Client: The target is 2-amino-4-hydroxy-6-hydroxymethyldihydropteridine pyrophosphokinase from Burkholderiales.

Its sequence is: MNKLPAAASINATGSFDLPAIAWIGLGANLGDARQTLSDAACAIDAWPHSRIEAASALYRSTPIDADGPDYTNAVIRISTALDPLQLLHALQALELAAGRLRPYRNAPRSLDLDVLCYEAAGQAVALDTPELSLPHPRMHERAFVLRPMHSIDPAKVPPEQLQATQAQFLEPLPSNEQWRWLPVGA

The starting minibinder is: MTEAERRFVRKLRAFLASAIRKGAKEAAMIQIRINLDIFAEFGYISQSVYDATLEELEEKARRN

A model of the two together, with the target as the first chain:
Amino acid sequence: MNKLPAAASINATGSFDLPAIAWIGLGANLGDARQTLSDAACAIDAWPHSRIEAASALYRSTPIDADGPDYTNAVIRISTALDPLQLLHALQALELAAGRLRPYRNAPRSLDLDVLCYEAAGQAVALDTPELSLPHPRMHERAFVLRPMHSIDPAKVPPEQLQATQAQFLEPLPSNEQWRWLPVGA
Amino acid sequence: MTEAERRFVRKLRAFLASAIRKGAKEAAMIQIRINLDIFAEFGYISQSVYDATLEELEEKARRN
């Protein structure tokens, strides 16, 4: 059985011949971030005509404004029939739903989902529109994207980008604090 | 119903069941409605699946 955290991929027998591959950045920093990211990954894998092919480990990072709680981050690779804007809008719907789960009882739960890069027919798709820039314009500056992405697809991350971001605090979560579950059939 | 639609509905059922156990069913139904709307708009689920799924899950949320 393939394990998703170690650059595992679900084989092509997932019964779909999906035309595109996308890398999605996930982040959460409030409440039970492991549960938040696990729920988001399960929701993405459930999408019609989409499937998670690989998932990085969960990592802890320091927020940009040092005053906030640490983030939990990951990168997933998906296969999908969604075009880039459909993908963006579906991710935004998940973020919106997570914001509407803001409980009066506890601290708000924040979920950030980013389209990092997108390939169709083995070719990188470049976009620069008001809604969406691909590749993500700041991914090359962020260890919390680069290291998880490198763990599942080393060829996607130039070595100089890893070197330029090595001072940013980032560490994998302990093995007993990794993904609560990965998408499975019910 | 297609295989993709069956998987989607199964995952939505599980999501709602978990939310009911956690006392978060209203928030879960907001997410469910948004996702049903989006994927119906994309053409990835049929109107009949949209209607049946929404009715089923709203009833389940109301009863629990």

Consultant: All structures and binding outcomes here are computational estimates, and none has been measured.

Client: Is the binder with the Ile38Val replacement predicted to bind better than the starting sequence?

Consultant: No, it is predicted to be a poorer binder. Ile38, on the binder's second helix, only grazes target Ala93, and with valine the binder has no reliable placement. Valine is one carbon smaller, but so light a contact hardly explains the loss.

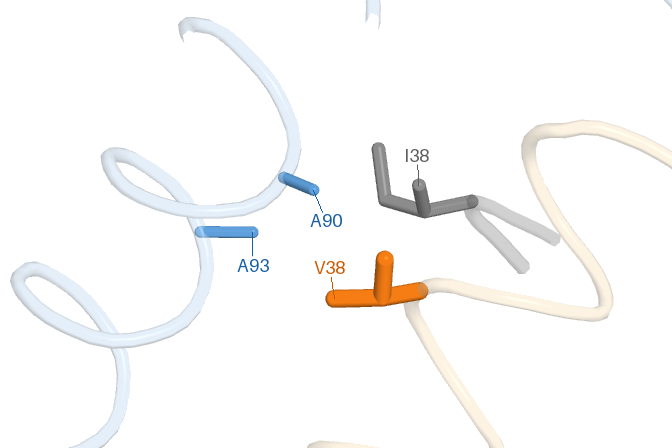
Ile38Val, with the old side chain in gray, the new one in orange and target Ala90 and Ala93 in blue. The close-ups each come from a single predicted structure, whose polar contacts are dashed; the text counts only contacts that most of the models share.

Client: Is Lys11Ile expected to improve binding, or is it a liability?

Consultant: It is a predicted liability. Lys11, on the binder's first helix, rests against target Ala46, while this candidate's position on the target is uncertain. The site may prefer a flexible, positively charged side chain to a branched hydrophobic one.

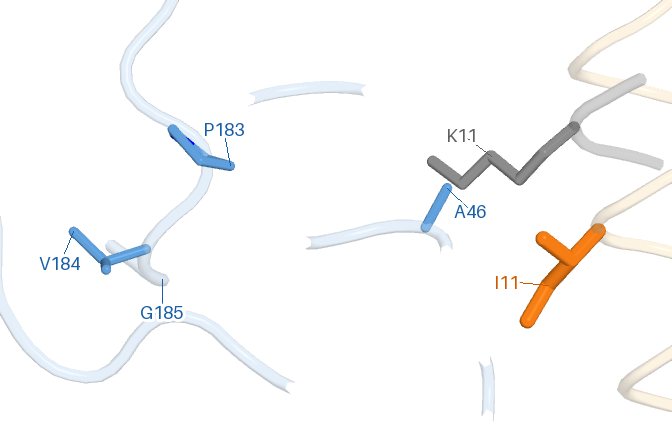
Lys11Ile with target Ala46, Pro183, Val184 and Gly185.

Client: Does Ile30Leu represent an improvement in modelled binding?

Consultant: No, modelled binding is neither better nor worse. From the binder's second helix, both isomers lie against target Arg100, so similar hydrophobic bulk seems to do the same job. The starting design remains the parent sequence.

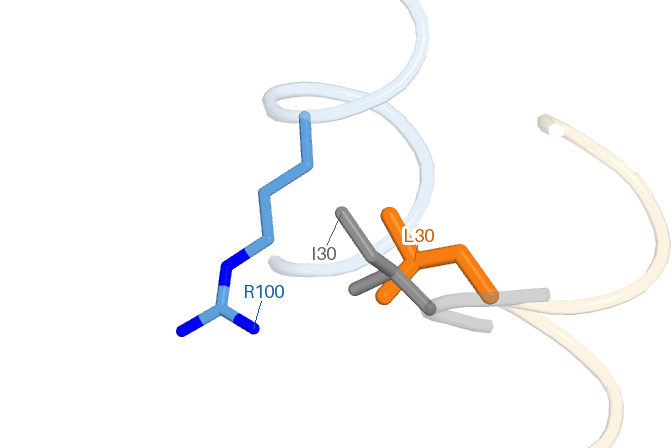
Ile30Leu with target Arg100.

Client: True or false: Ala4Leu strengthens predicted binding.

Consultant: False; predicted binding gets weaker. Ala4, early in the binder's first helix, tucks against target Phe16 and His49. Leucine yields no trustworthy complex, perhaps because a space suited to a methyl group cannot take a larger side chain.

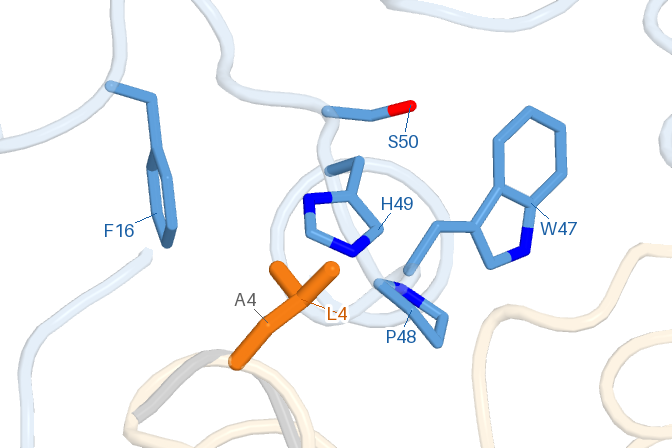
Ala4Leu, laid onto the parent's pose, with target Phe16, Trp47, Pro48, His49 and Ser50.

Client: Is Phe42Ser predicted to improve on the parent sequence?

Consultant: No, it is a predicted step backward. Phe42, near the end of the binder's second helix, contacts target Leu82 and Gln86. The serine candidate cannot be placed with confidence, and a small polar group is probably a poor substitute for a ring covering leucine.

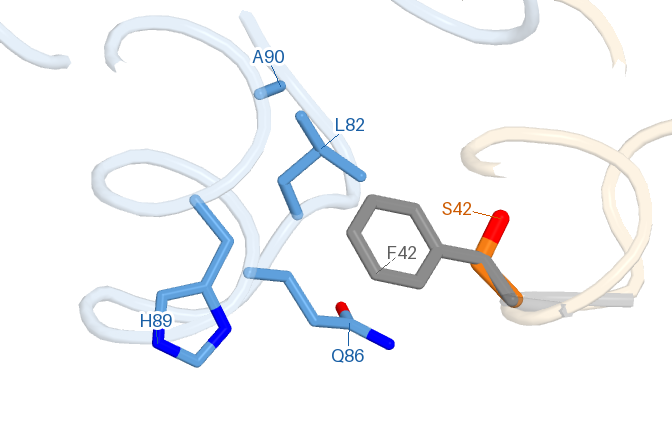
Phe42Ser, superimposed on the parent's pose, with target Leu82, Gln86, His89 and Ala90.

Client: Does Tyr44Ser make a better binder in the predictions?

Consultant: No, it is predicted to make a poorer one. Tyr44, in a binder loop, lies against target Pro48, His49 and Leu82 and hydrogen bonds to the backbone of target Ala81. Serine is probably too short to span that patch, and no dependable arrangement emerges for it.

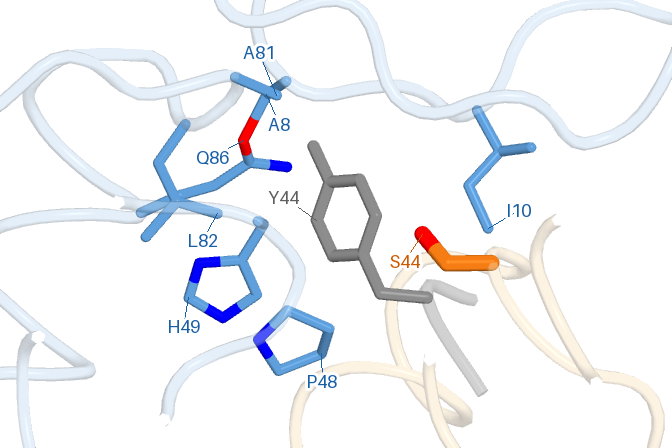
Tyr44Ser with target residues including Pro48, His49, Ala81, Leu82 and Gln86.

Client: Does Ile30Asp help computed binding, or hurt it?

Consultant: It hurts computed binding. Binder Ile30 leans on target Arg100, whereas the aspartate candidate has no clear binding mode. A nearby arginine does not guarantee a salt bridge, and since leucine is tolerated here, nonpolar contact seems to matter more than charge.

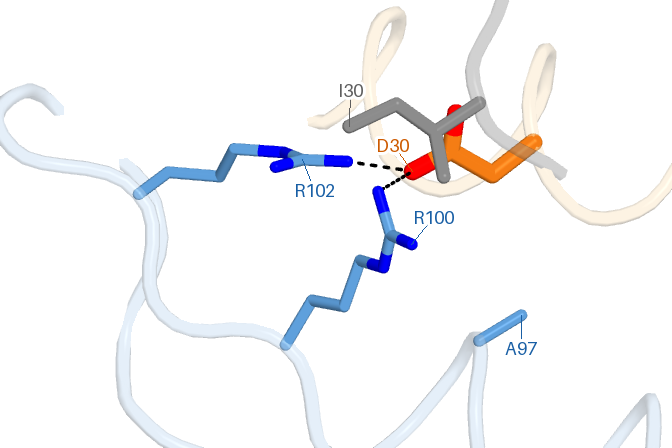
Ile30Asp with target Ala97, Arg100 and Arg102.

Client: Does the Tyr44Val candidate represent an improvement?

Consultant: No, a predicted regression. Its placement is too uncertain to assign contacts. Valine is hydrophobic, but like serine it lacks the ring that reaches target Pro48, His49 and Leu82, which suggests that this loop position needs size and shape. The parent sequence is still the starting design.

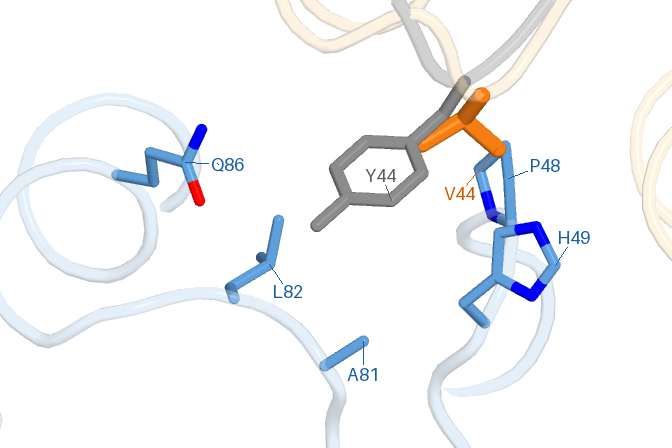
Tyr44Val, laid onto the parent's pose, with target Pro48, His49, Ala81, Leu82 and Gln86.

Client: True or false: Ala24Arg strengthens modelled binding.

Consultant: True, modelled binding improves greatly. Ala24, at the start of the binder's second helix, makes no consistent contact, but arginine reaches target Gln35 and forms a salt bridge with target Asp39. Its length and charge plausibly anchor this end of the helix. Binder Gln31 also gains contact with Asp39, including a backbone hydrogen bond, and binder Ile30 meets target Ala97, although binder Tyr44 loses its bond to target Ala81. This candidate becomes the parent sequence.

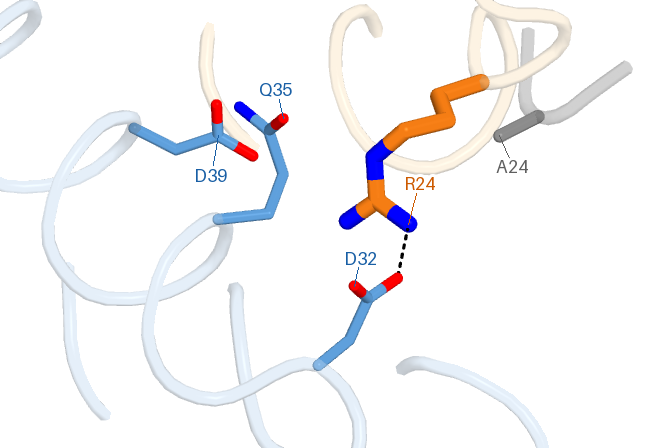
Ala24Arg with target Asp32, Gln35 and Asp39.

Client: Is Phe42Tyr expected to improve on that parent sequence?

Consultant: No, it is predicted to be a large step backward. Binder Phe42 sits against target Leu82, Gln86 and Ala90. Tyrosine keeps the first two and hydrogen bonds to the Gln86 backbone, but leaves Ala90. Binder Ile38 gains target Ala90 and Ala93, yet binder Ile30 loses target Arg100 and binder Gln31 loses target Asp39. Accommodating the hydroxyl may shift the whole helix, costing more than the new bond returns.

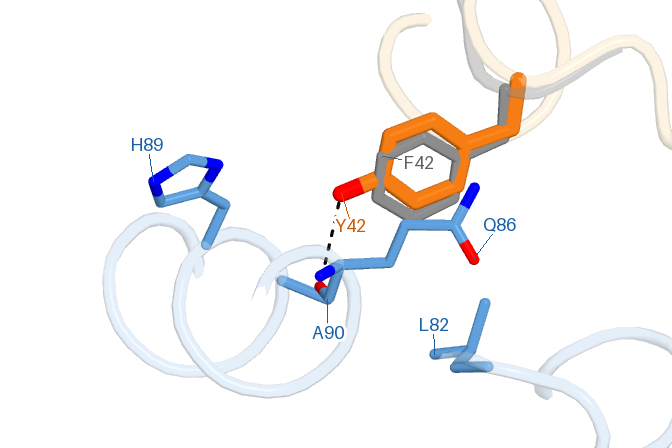
Phe42Tyr with target Leu82, Gln86, His89 and Ala90.

Client: Is the Ile45Phe version a better binder by prediction?

Consultant: No, it is predicted to be far poorer. Ile45, in the binder's loop, just brushes target Pro48, and phenylalanine finds no lasting partner. Farther away, binder Gln31 loses its contacts with target Asp39 and Ala43. The ring might disturb how the binder sits, but the local contacts do not explain so large a drop.

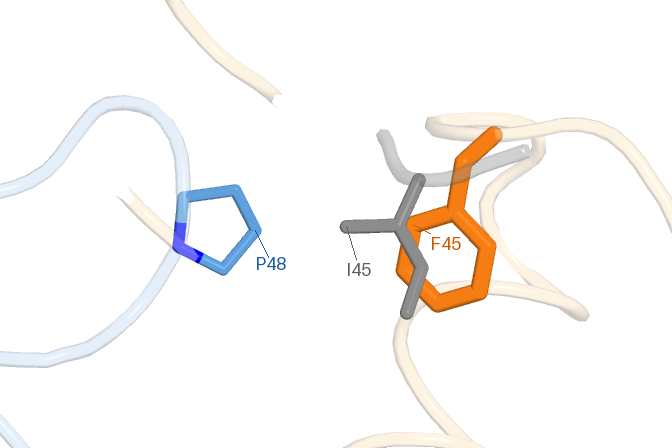
Ile45Phe with target Pro48.

Client: Is Ile30Ala a benefit or a liability?

Consultant: A liability for predicted binding. In this parent, binder Ile30 spans target Ala97, Arg100 and Leu101. Alanine only skims Ala97, and binder Ile34 also loses Arg100. Together with the leucine and aspartate candidates, this points to a need for a sizeable hydrophobic side chain.

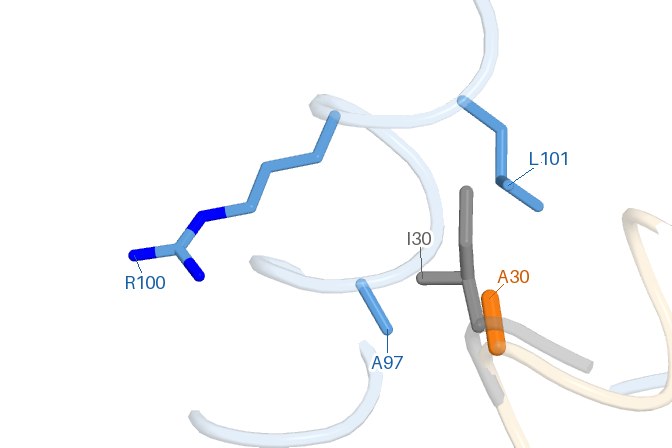
Ile30Ala with target Ala97, Arg100 and Leu101.

Client: Does Gln31Leu represent an improvement in computed binding?

Consultant: Yes, a computed improvement. Gln31, on the binder's second helix, touches target Asp39, Ala43 and Leu94 and hydrogen bonds to the Asp39 backbone. Leucine keeps only the packing against Asp39 and Ala43, while binder Asn35 gains a hydrogen bond to the Ala43 backbone. Binder Ile30 and Ile34 lose target Arg100, and binder Phe39 loses target Ala90. Even so, leucine may be easier to bury between the target's helices than a polar amide. It joins Arg24 in the parent sequence.

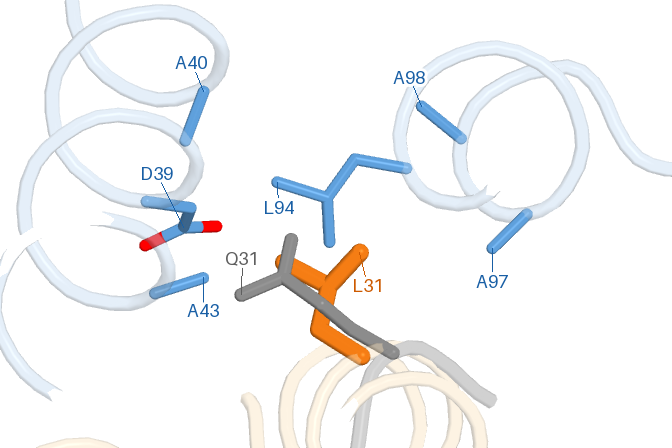
Gln31Leu with target Asp39, Ala40, Ala43, Leu94, Ala97 and Ala98.

Client: True or false: Ile34Ala strengthens predicted binding.

Consultant: True, predicted binding improves. Ile34, midway along the binder's second helix, contacts target Ala93 and Ala97, and alanine keeps only Ala93. However, binder Phe15, Leu31 and Phe39 gain target Ala43, Leu94 and Ala90 respectively, while binder Tyr44 loses target Pro48. A smaller side chain may let its neighbours settle closer to the target. Ala34 is carried forward with Arg24 and Leu31.

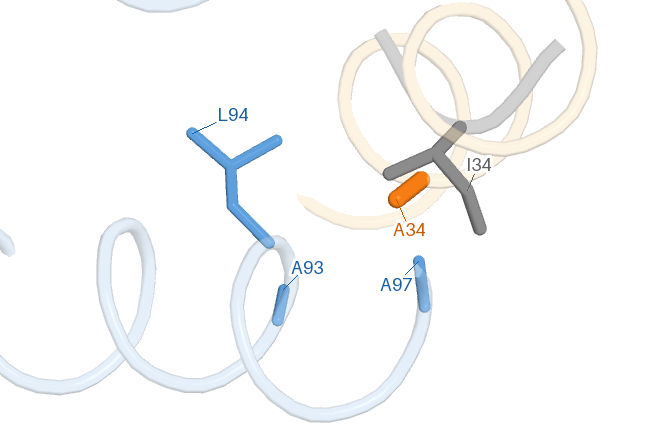
Ile34Ala with target Ala93, Leu94 and Ala97.

Client: Is Glu3Gly predicted to improve on the parent sequence?

Consultant: No, the predictions are roughly equal. Neither residue engages the target consistently from the start of the binder's first helix, which probably explains the tolerance. Binder Tyr44 loses its packing against target Gln86 without evident cost. The parent keeps Glu3.

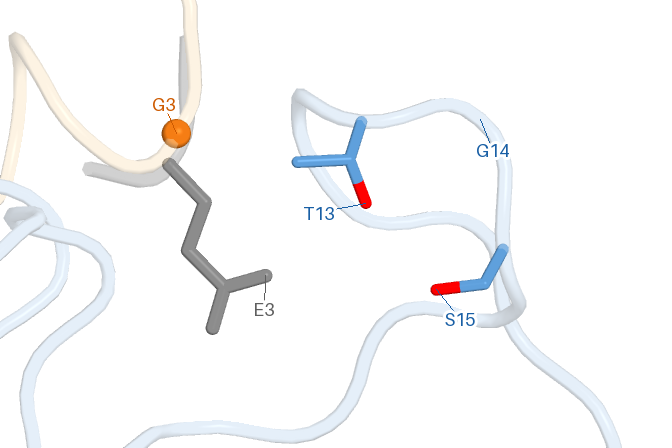
Glu3Gly with target Thr13, Gly14 and Ser15.

Client: Is the Phe8Leu version expected to be the better binder?

Consultant: No, they are predicted to be on par. Phe8, on the binder's first helix, covers target Ala46, Trp47 and Pro48, and leucine retains just Pro48. Binder Ala4 and Tyr44 pick up Pro48 and binder Leu12 picks up Ala46, although Tyr44 stops packing against target Gln86. Neighbours seem to compensate for the missing ring. Phe8 stays.

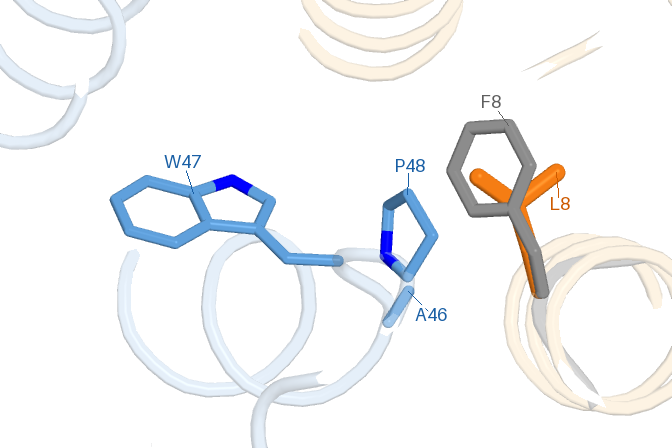
Phe8Leu with target Ala46, Trp47 and Pro48.

Client: Does Ala27Val improve modelled binding, or is it a liability?

Consultant: Neither; it is modelled as neutral. Ala27, on the binder's second helix, scarcely reaches target Asp39. Valine presses against both Asp39 and target Leu101, while binder Tyr44 gives up packing with target Gln86. The gain and loss may cancel, and the parent sequence is unchanged.

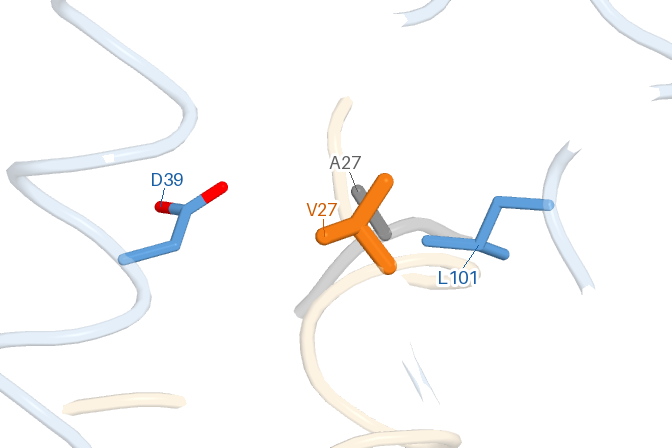
Ala27Val with target Asp39 and Leu101.

Client: Does the Ile38Trp candidate represent an improvement?

Consultant: No, predicted binding is about the same. Binder Ile38 now contacts target Ala90 and Ala93, and tryptophan adds target Leu82, Gln86 and His89. Binder Leu12 gains target Ala46, but binder Ala34, Phe39 and Phe42 lose target Ala93, Ala90 and Leu82 respectively. The large ring seems mostly to take over surface its neighbours already cover, so Ile38 stays.

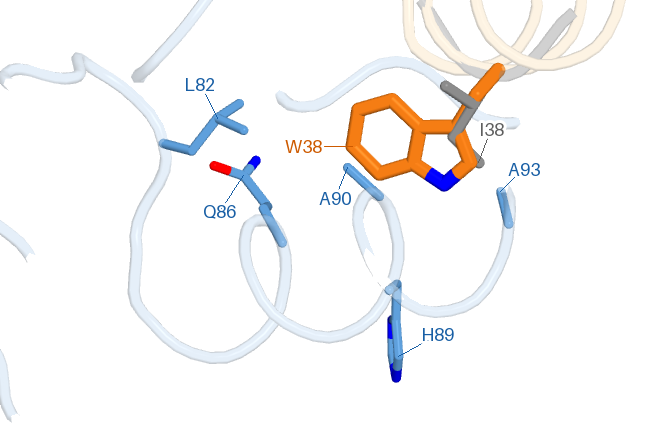
Ile38Trp with target Leu82, Gln86, His89, Ala90 and Ala93.

Client: Which candidate ranks best overall?

Consultant: The one combining Ala24Arg, Gln31Leu and Ile34Ala, which is predicted to bind far better than the starting design and has a confidently modelled interface.

Its sequence is: MTEAERRFVRKLRAFLASAIRKGRKEAAMILIRANLDIFAEFGYISQSVYDATLEELEEKARRN

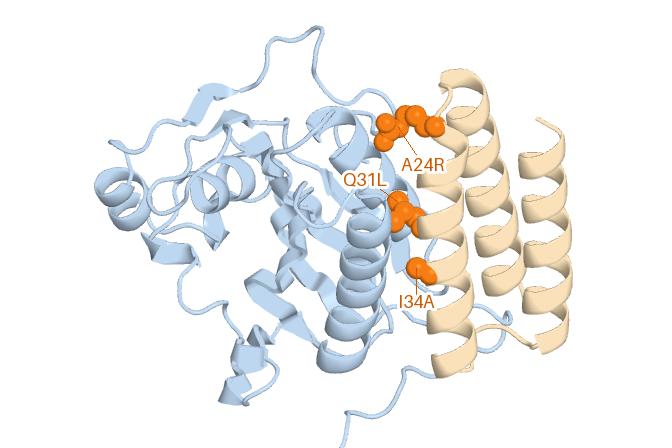
The whole final complex, with the target in pale blue, the binder in pale orange and the side chains changed by Ala24Arg, Gln31Leu and Ile34Ala as orange spheres.

Client: What does this target want from a binder?

Consultant: The predictions favor a largely hydrophobic second helix with a long, positive side chain at its start, where binder Arg24 pairs with target Asp39. Along that helix, they favor isoleucine or leucine at 30 near target Ala97 and Leu101, leucine at 31 against target Ala43 and Leu94, a small residue at 34 against target Ala93, and at least isoleucine's bulk at 38. Binder Phe39, Phe42 and Tyr44 gather their rings around target Leu82, and binder Asn35 hydrogen bonds to target Ala43 and Trp47.

On the binder's first helix, they favor a small residue at 4 beside target His49, phenylalanine or leucine at 8 over target Pro48, and lysine at 11, which joins binder Arg7 in salt bridges to target Asp45. Binder Phe15 covers target Asp39, Cys42 and Ala43. The roles of binder positions 7, 15, 35 and 39 rest on modelled contacts alone.

In the binder, the predictions argue against alanine or aspartate at 30, valine at 38, leucine at 4, isoleucine at 11, phenylalanine at 45, removing the ring at 42 or 44, and adding a hydroxyl to Phe42. They favor side chains that fit alongside their neighbours over those that simply touch more of the target.